Researcher: The target is the transcriptional regulator MraZ from Oscillospiraceae: MLMGQYEHSIDPKNRINFPAKFREQLGESFILTVGLDECVAVYSAEEWDKLEQKINQLPMSRGRSIKRYFFSNAVTVEPDKQGRILLPTHLREYAHLEKDVIVTGASDHAEIWDVTRWQNYIGHLTSESVAEELDSLEF

The starting binder is a nanobody: EVQLVESGGGLVQPGGSLRLSCVGSGRTSSIDMMGWYRQAPGQEPEFLARITRGGTLDYADSVKGRFTISRDLAKSTVYLQMDYLKPEDTAVYYCNAFFMSDVSEAWGQGTQVTVSS

The two are predicted to dock like this:
């Protein structure tokens, strides 16, 4: 289970030192793709396979566009000897990754965020979203 | 549970415009993407446009440049502006919500769009 958050900086070769605790759980290689927010999603090979299997269960006419969104942007990466991973240009542009990033756990995957966007995201988790979840609880 | 209700369909002449609305209710904070599909009789739904929770847009090539998806987060509402409509745009238009956690969908009831002279 991927938990916690870690701050890192992107080096001149567009790499980040990926958190060791996450590398232990993700394995020797893992998949980067677009997140549902403006972030980079990071999956283990196992979780990526589970996601693919679930998407493949959708009818082809609906599943095709979802696959295009997630799979056409996906790349497999392997950390180097120092635990660094290359952030591909298309994912850096998608997530607006410039220099300082947060790597955060989201249970079955990790996410890479621009620090400023992460701070804004956390500050704008709306009382509306929390209120809707509380209203769904039976009291 | 999420419920979706479409509105704004109708009869329009070729070259005309319509604006569809989709209002979500229930646990709308769990929606990861919202989008529009259309379905002609006897065919599978055709993807048209989507907007992710983070605001990323995606359009089918068949409608790019003519259709525009937008949203009002405070109202849990997604819009489809359809310009320069053609007879082949005639279909039932469905709003769709996608949930990444279990790779599932919710659908509205559909709204009819008819483009004819």
């Amino acid at each position: 289970m991927l938990m916690g958050q870690y701050e890192h900086s992107i080096d001149p070769k567009n790499r980040i030192n990926f958190p060791a605790k996450f590398r232990e759980q993700l394995g020797e290689s893992f998949i980067l793709t677009v997140g549902l927010d403006e972030c980079v999603a990071v999956y283990s090979a196992e979780e990526w396979d589970k996601l693919e299997q679930k998407i493949n269960q959708l009818p082809m006419s609906r599943g095709r566009s979802i696959k295009r969104y997630f799979f056409s942007n996906a790349v497999t990466v392997e950390p180097d000897k120092q635990g660094r991973i290359l952030l591909p240009t298309h994912l850096r542009e998608y997530a607006h990754l410039e220099k300082d990033v947060i790597v955060t756990g989201a249970s079955d995957h990790a996410e890479i965020w621009d620090v400023t966007r992460w701070q804004n995201y956390i500050g704008h988790l709306t009382s509306e979203s929390v209120a809707e979840e509380l209203d769904s609880l039976e009291f | 549970e999420v419920q979706l209700v479409e509105s704004g369909g109708g009869l329009v002449q070729p070259g005309g415009s319509l604006r569809l609305s989709c209002v979500g209710s229930g646990r709308t904070s769990s929606i990861d993407m919202m989008g529009w599909y259309r379905q002609a009789p006897g065919q599978e739904p055709e993807f048209l446009a989507r907007i992710t929770r983070g605001g990323t847009l995606d359009y089918a090539d068949s409608v790019k440049g003519r259709f525009t998806i937008s949203r009002d987060l405070a109202k849990s509402t997604v819009y489809l502006q359809m310009d320069y409509l053609k007879p082949e745009d005639t279909a039932v238009y469905y709003c769709n919500a996608f949930f990444m956690s279990d790779v599932s969908e919710a659908w509205g009831q559909g709204t009819q769009v008819t483009v004819s002279s």

Where do they meet?

Modeller: All structures and binding outcomes here are computed by a model, with nothing measured. Numbering is sequential along each chain, not an antibody scheme.

The binder's CDR1 and CDR3 cover a largely hydrophobic target surface that includes L36, L51, I55, L58, I66, Y69 and F70. CDR2 meets the target loop carrying L36 and D37, while framework residues rest against R62 and S65 on a target helix.

Researcher: Imagine a variant that differs from the start only by M100F, in CDR3. How would its affinity compare?

Modeller: Its predicted affinity is lower. The methionine nestles among target L36, L51 and F70. The variant cannot be placed reliably, so its contacts are unknown, but a rigid ring may fit poorly where a flexible chain can adapt.

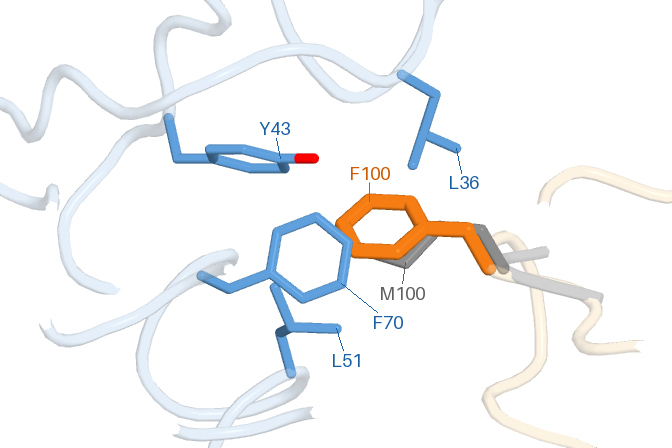
M100F beside target L36, Y43, L51 and F70, with the old side chain gray, the new one orange and target residues blue. The close-ups each come from a single predicted structure, whose polar contacts are dashed; the text counts only contacts that most of the models share.

Researcher: Does T56Y in CDR2, together with V103I in CDR3, strengthen, weaken or preserve binding?

Modeller: It preserves it, by this prediction. The tyrosine gives up threonine's hydrogen bond to target Y94 but lies against both Y94 and Y69. The isoleucine meets target K54, I55 and L58, just as valine does. The replacements could be neutral or offset each other, and neither is kept.

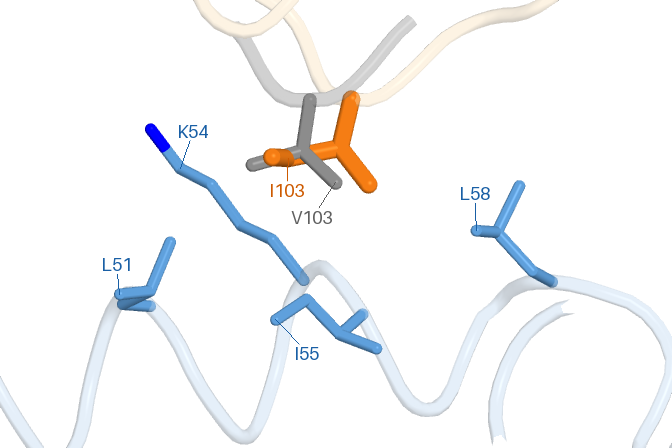
V103I with target L51, K54, I55 and L58.

Researcher: Does G54L, in CDR2, improve binding over the running best?

Modeller: No, predicted binding declines. The glycine's backbone hydrogen-bonds to the backbone of target L36, whereas the variant has no dependable modelled position. Glycine allows close approaches and unusual backbone angles, which this turn may need.

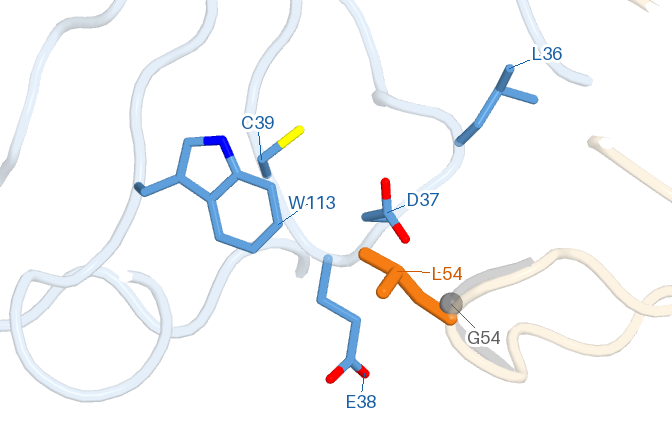
G54L overlaid on the earlier design's pose, with target L36, D37, E38, C39 and W113.

Researcher: How would affinity compare with only T52V, also in CDR2?

Modeller: It is predicted to be far higher, and this variant becomes the running best. Threonine hydrogen-bonds to the backbone of target L36 and touches Y69. Valine, similar in shape but without the hydroxyl, makes nonpolar contact with both. The salt bridge from binder D58 to target R68 also disappears, so hydrophobic fit seems to outweigh the polar contacts lost.

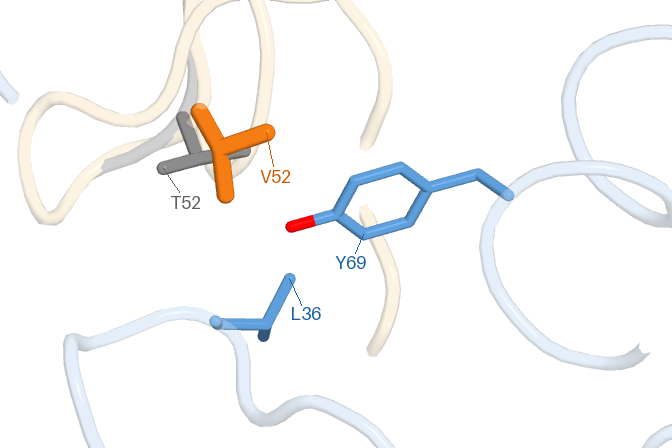
T52V with target L36 and Y69.

Researcher: What is your estimate for R50E, in CDR2: stronger, weaker or preserved binding?

Modeller: Weaker, as modelled. Glutamate retains a hydrogen bond to target S65 but loses arginine's packing there. Binder Y37 loses its hydrogen bond to that serine, and binder T56 shifts its packing from target Y94 to Y69. The return of binder D58's salt bridge apparently does not compensate.

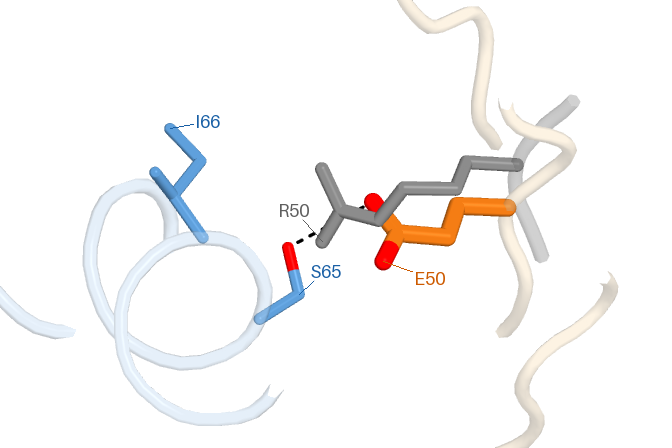
R50E with target S65 and I66.

Researcher: Does combining Y59F in CDR2 with M100L in CDR3 improve binding?

Modeller: Yes, predicted binding improves, and both are carried forward. Binder Y59 has no consistent target contact, and F59 only grazes target R68. The leucine keeps methionine's contacts with target L36 and F70 but not L51.

Elsewhere, binder D58 regains its salt bridge, binder R53 loses its bridge to target D37, and binder Y37 loses its hydrogen bond to target S65. These shifts offer no clear explanation, and neither replacement can be credited alone.

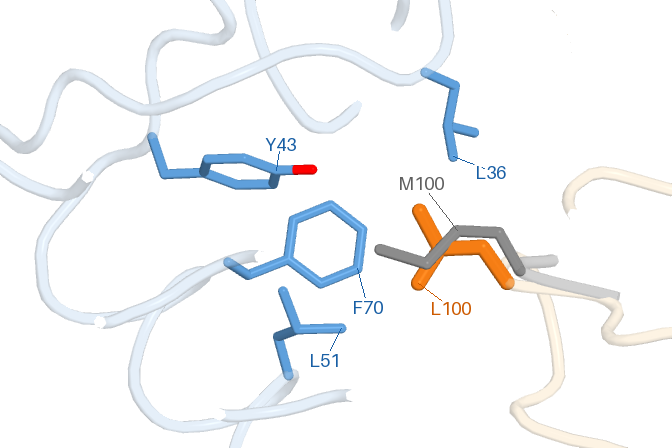
M100L with target L36, Y43, L51 and F70.

Researcher: Suppose V52T restores the original CDR2 threonine. How would affinity compare?

Modeller: It is expected to be lower than the running best's. The hydrogen bond to the backbone of target L36 returns in place of valine's packing on that residue, and binder R53 again pairs with target D37. The preference for valine therefore holds in this background too.

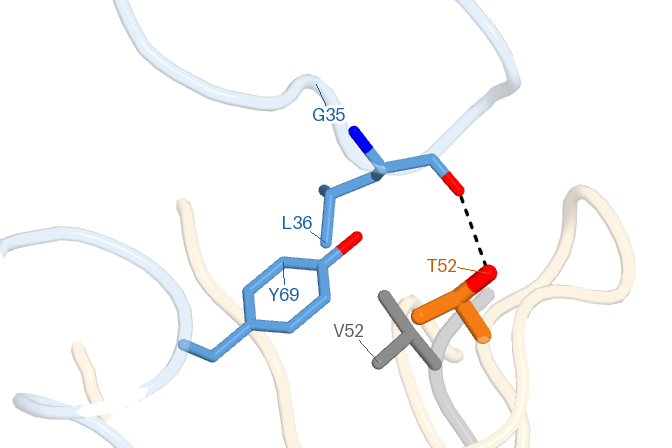
V52T with target G35, L36 and Y69.

Researcher: Would M33Y in CDR1 plus R53M in CDR2 strengthen, weaken or preserve binding?

Modeller: They greatly weaken predicted binding. In the running best, binder M33 sits against target L36, Y69 and F70, and binder R53 also leans on that leucine. The variant yields no trustworthy arrangement. Tyrosine might crowd the patch, but this pair cannot separate the two effects.

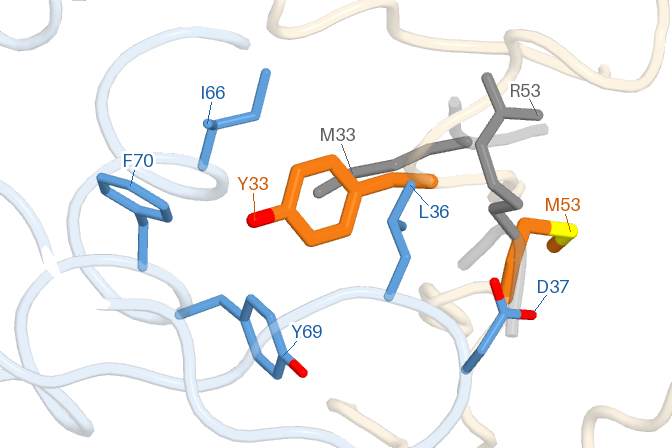
M33Y and R53M with target L36, D37, I66, Y69 and F70.

Researcher: Is binding improved by S101Y, in CDR3?

Modeller: No, computed binding is on a par, so serine stays. Either side chain only brushes target K54, suggesting that the larger ring finds little to engage. Binder R53 recovers its salt bridge to target D37 without evident benefit.

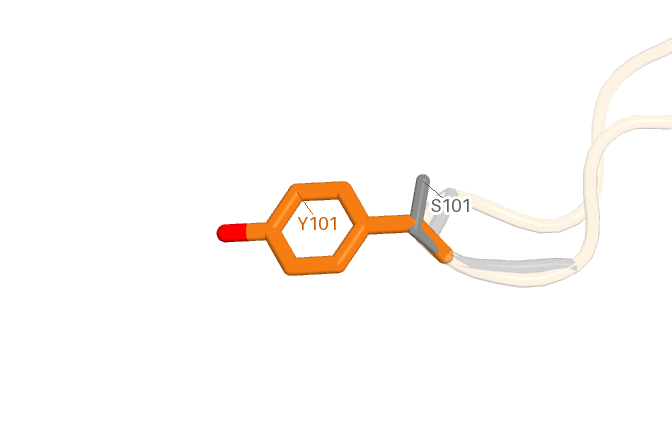
S101Y, with no target residue near enough to be drawn.

Researcher: Imagine the running best with just G54Y, in CDR2. How would its affinity compare?

Modeller: It is far lower in the prediction. Tyrosine reaches target D37 and Y121, but the backbone hydrogen bond to target L36 is lost, as is the bond from binder T56 to target Y94. The ring's new contacts seem to come at the cost of seating the loop.

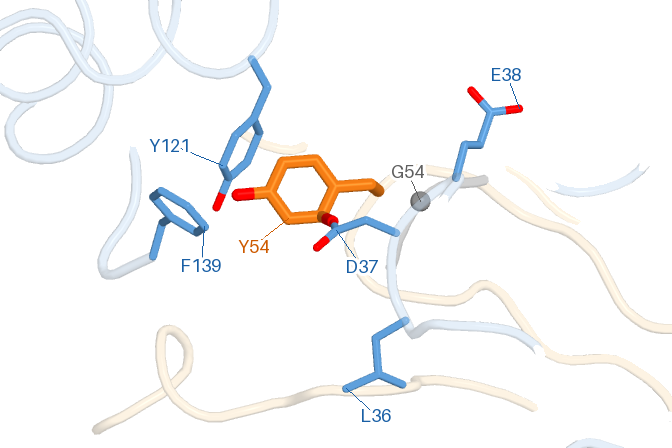
G54Y with target L36, D37, E38, Y121 and F139.

Researcher: Does R50I, in CDR2, strengthen, weaken or preserve binding?

Modeller: It is predicted to weaken it. Isoleucine cannot make arginine's side-chain hydrogen bond to target S65 and scarcely reaches that residue. Contacts also shift elsewhere: binder L100 gains target L51, for example, while binder E105 loses target L58. Since glutamate also falls short, both arginine's reach and its polar tip may matter.

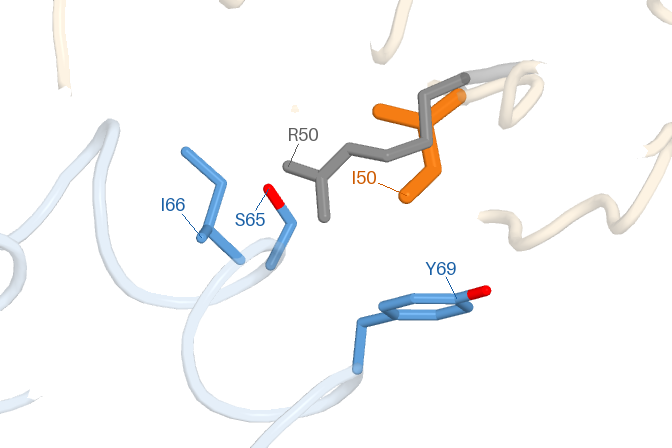
R50I with target S65, I66 and Y69.

Researcher: Does the CDR2 replacement R53M, on its own, improve binding?

Modeller: No, modelled binding declines sharply. Arginine rests against target L36, while methionine makes no lasting contact. The running best lacks the salt bridge to target D37, so breaking it cannot be the explanation, although positive charge near that acidic loop may still help. This replacement could account for much of the decline when paired with M33Y.

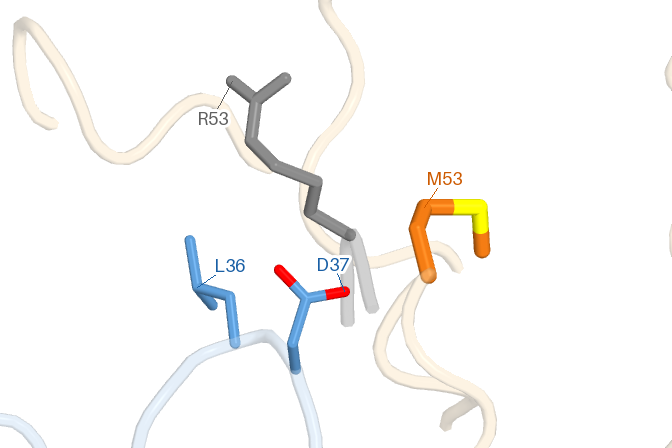
R53M with target L36 and D37.

Researcher: How would a variant differing only by G54F, in CDR2, compare in affinity?

Modeller: Its expected affinity is far lower. Phenylalanine touches target D37, Y121 and H124, but the backbone bond to L36 is again missing. Binder Y37 gains a hydrogen bond to target S65, while binder R50 comes close to the similarly charged target R68. Leucine, tyrosine and phenylalanine all fare worse than glycine, suggesting little tolerance for bulk.

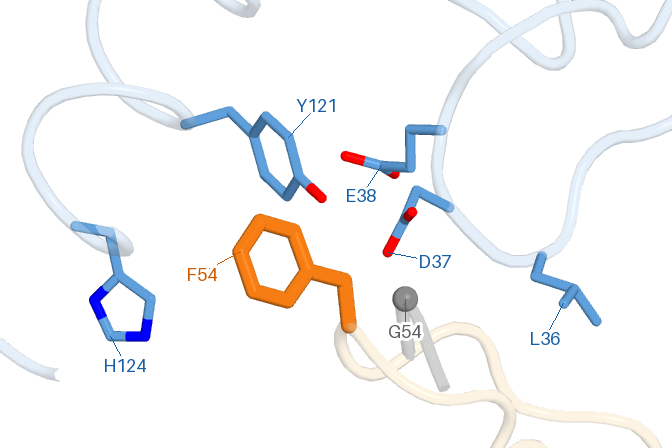
G54F with target L36, D37, E38, Y121 and H124.

Researcher: What is your estimate for E105F, in CDR3: does it strengthen, weaken or preserve binding?

Modeller: It strengthens predicted binding and joins the running best. Glutamate touches target L58 and R62 and forms a salt bridge with the latter. Phenylalanine gives up the bridge, still touches both and extends to target I66. Binder M33 also reaches that isoleucine, and binder Y37 gains hydrogen bonds to target S65 and the R62 backbone. Covering this nonpolar surface is plausibly worth more than a charge pair that competes with water.

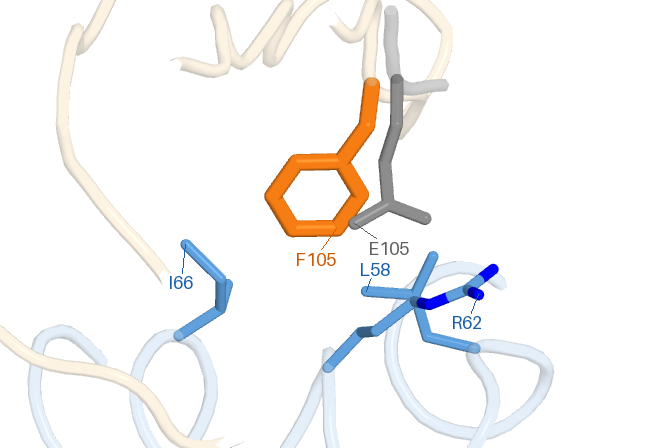
E105F with target L58, R62 and I66.

Researcher: Compared with that running best, does V103L in CDR3 improve binding?

Modeller: No, computed binding falls steeply. Leucine keeps target K54 and I55 but loses L58, and binder F105 loses its contacts with target L58 and I66. Valine and the earlier isoleucine both branch next to the backbone. Leucine branches farther out, which may disturb the neighbouring ring.

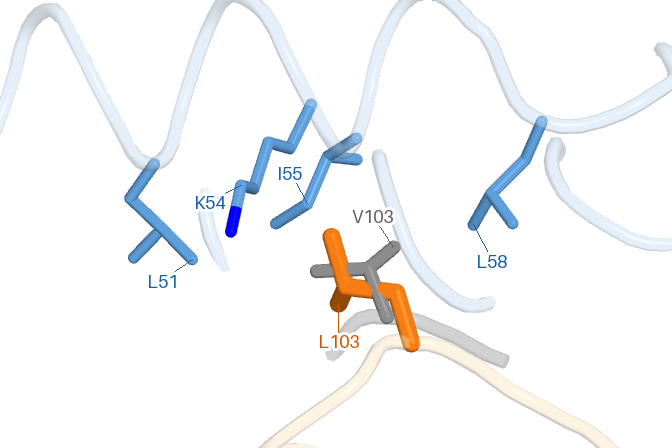
V103L with target L51, K54, I55 and L58.

Researcher: Imagine D32I in CDR1 together with R50S in CDR2. How would affinity compare?

Modeller: It is predicted to be far lower. Beforehand, binder D32 lies against target L36 and binder R50 hydrogen-bonds to target S65. The variant's placement is too uncertain to describe new contacts. The result agrees with the other replacements of R50, but the share due to D32I is unknown.

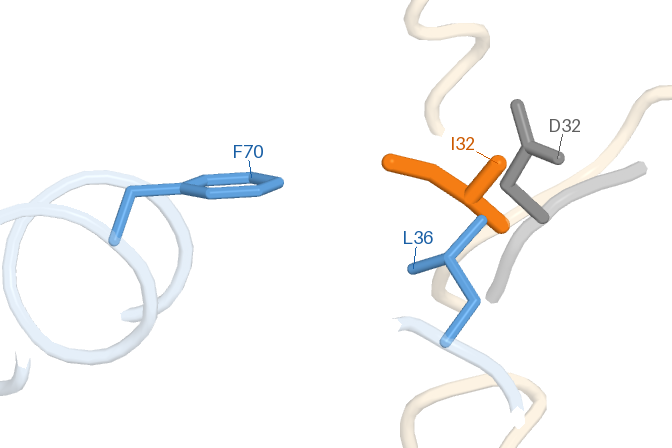
D32I with target L36 and F70.

Researcher: Would V52E, in CDR2, strengthen, weaken or preserve binding?

Modeller: It weakens it greatly, by this prediction. Valine's nonpolar contact with target Y69 becomes a hydrogen bond. Glutamate still touches target L36 and bonds to the D37 backbone, but sits near that residue's negative charge. Binder G54, G55 and T56 gain hydrogen bonds to target D37, yet the G54 backbone bond to target L36 is lost, along with packing from binder M33 to target F70 and binder Y37 to target R62. Repulsion and poorer packing probably outweigh the new bonds.

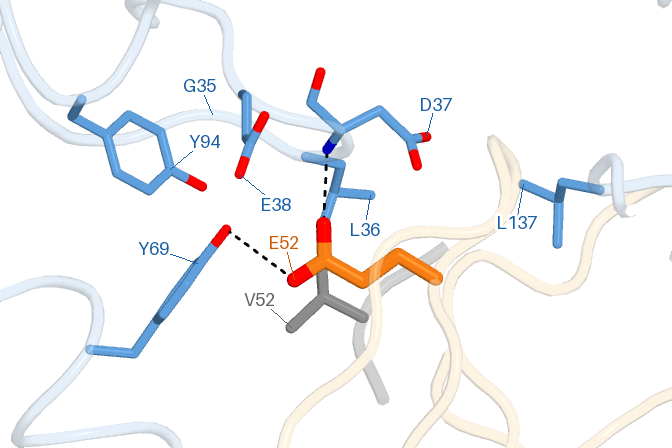
V52E with target G35, L36, D37, E38, Y69, Y94 and L137.

Researcher: Which design is best overall?

Modeller: The one carrying T52V, Y59F, M100L and E105F: EVQLVESGGGLVQPGGSLRLSCVGSGRTSSIDMMGWYRQAPGQEPEFLARIVRGGTLDFADSVKGRFTISRDLAKSTVYLQMDYLKPEDTAVYYCNAFFLSDVSFAWGQGTQVTVSS

Its predicted binding is far better than the start's, and its interface is modelled with confidence. It also engages the target's tail: binder T28 hydrogen-bonds to the backbone of target S136, and binder I31, M34 and L73 meet target F139.

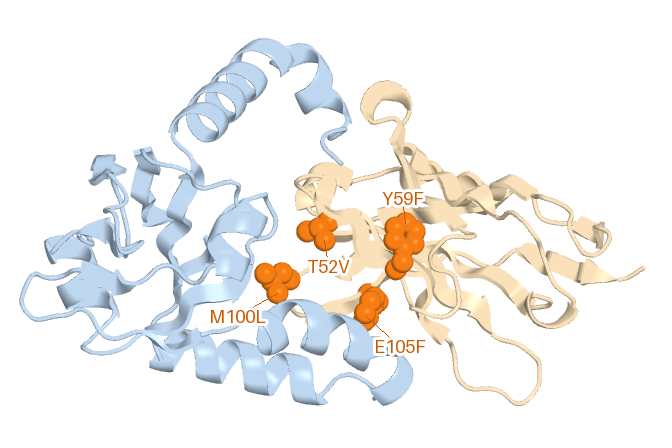
The whole final complex, with the target pale blue, the binder pale orange and side chains that differ from the start as orange spheres.

Researcher: What does this target want from a binder?

Modeller: The predictions favor closely fitted hydrophobic side chains: valine at binder position 52 against target L36 and Y69, phenylalanine at 105 over target L58, R62 and I66, and a beta-branched residue at 103. Binder M33, F98 and L100 complete this surface, though L100 is supported only together with F59. In CDR2, they favor glycine at 54 for its backbone bond, arginine at 50 for target S65, and arginine at 53 beside target L36.

They disfavor bulk at binder position 54, polar or acidic residues at 52, phenylalanine at 100 and leucine at 103. Extra hydrogen bonds or salt bridges are not expected to help when they cost this close fit.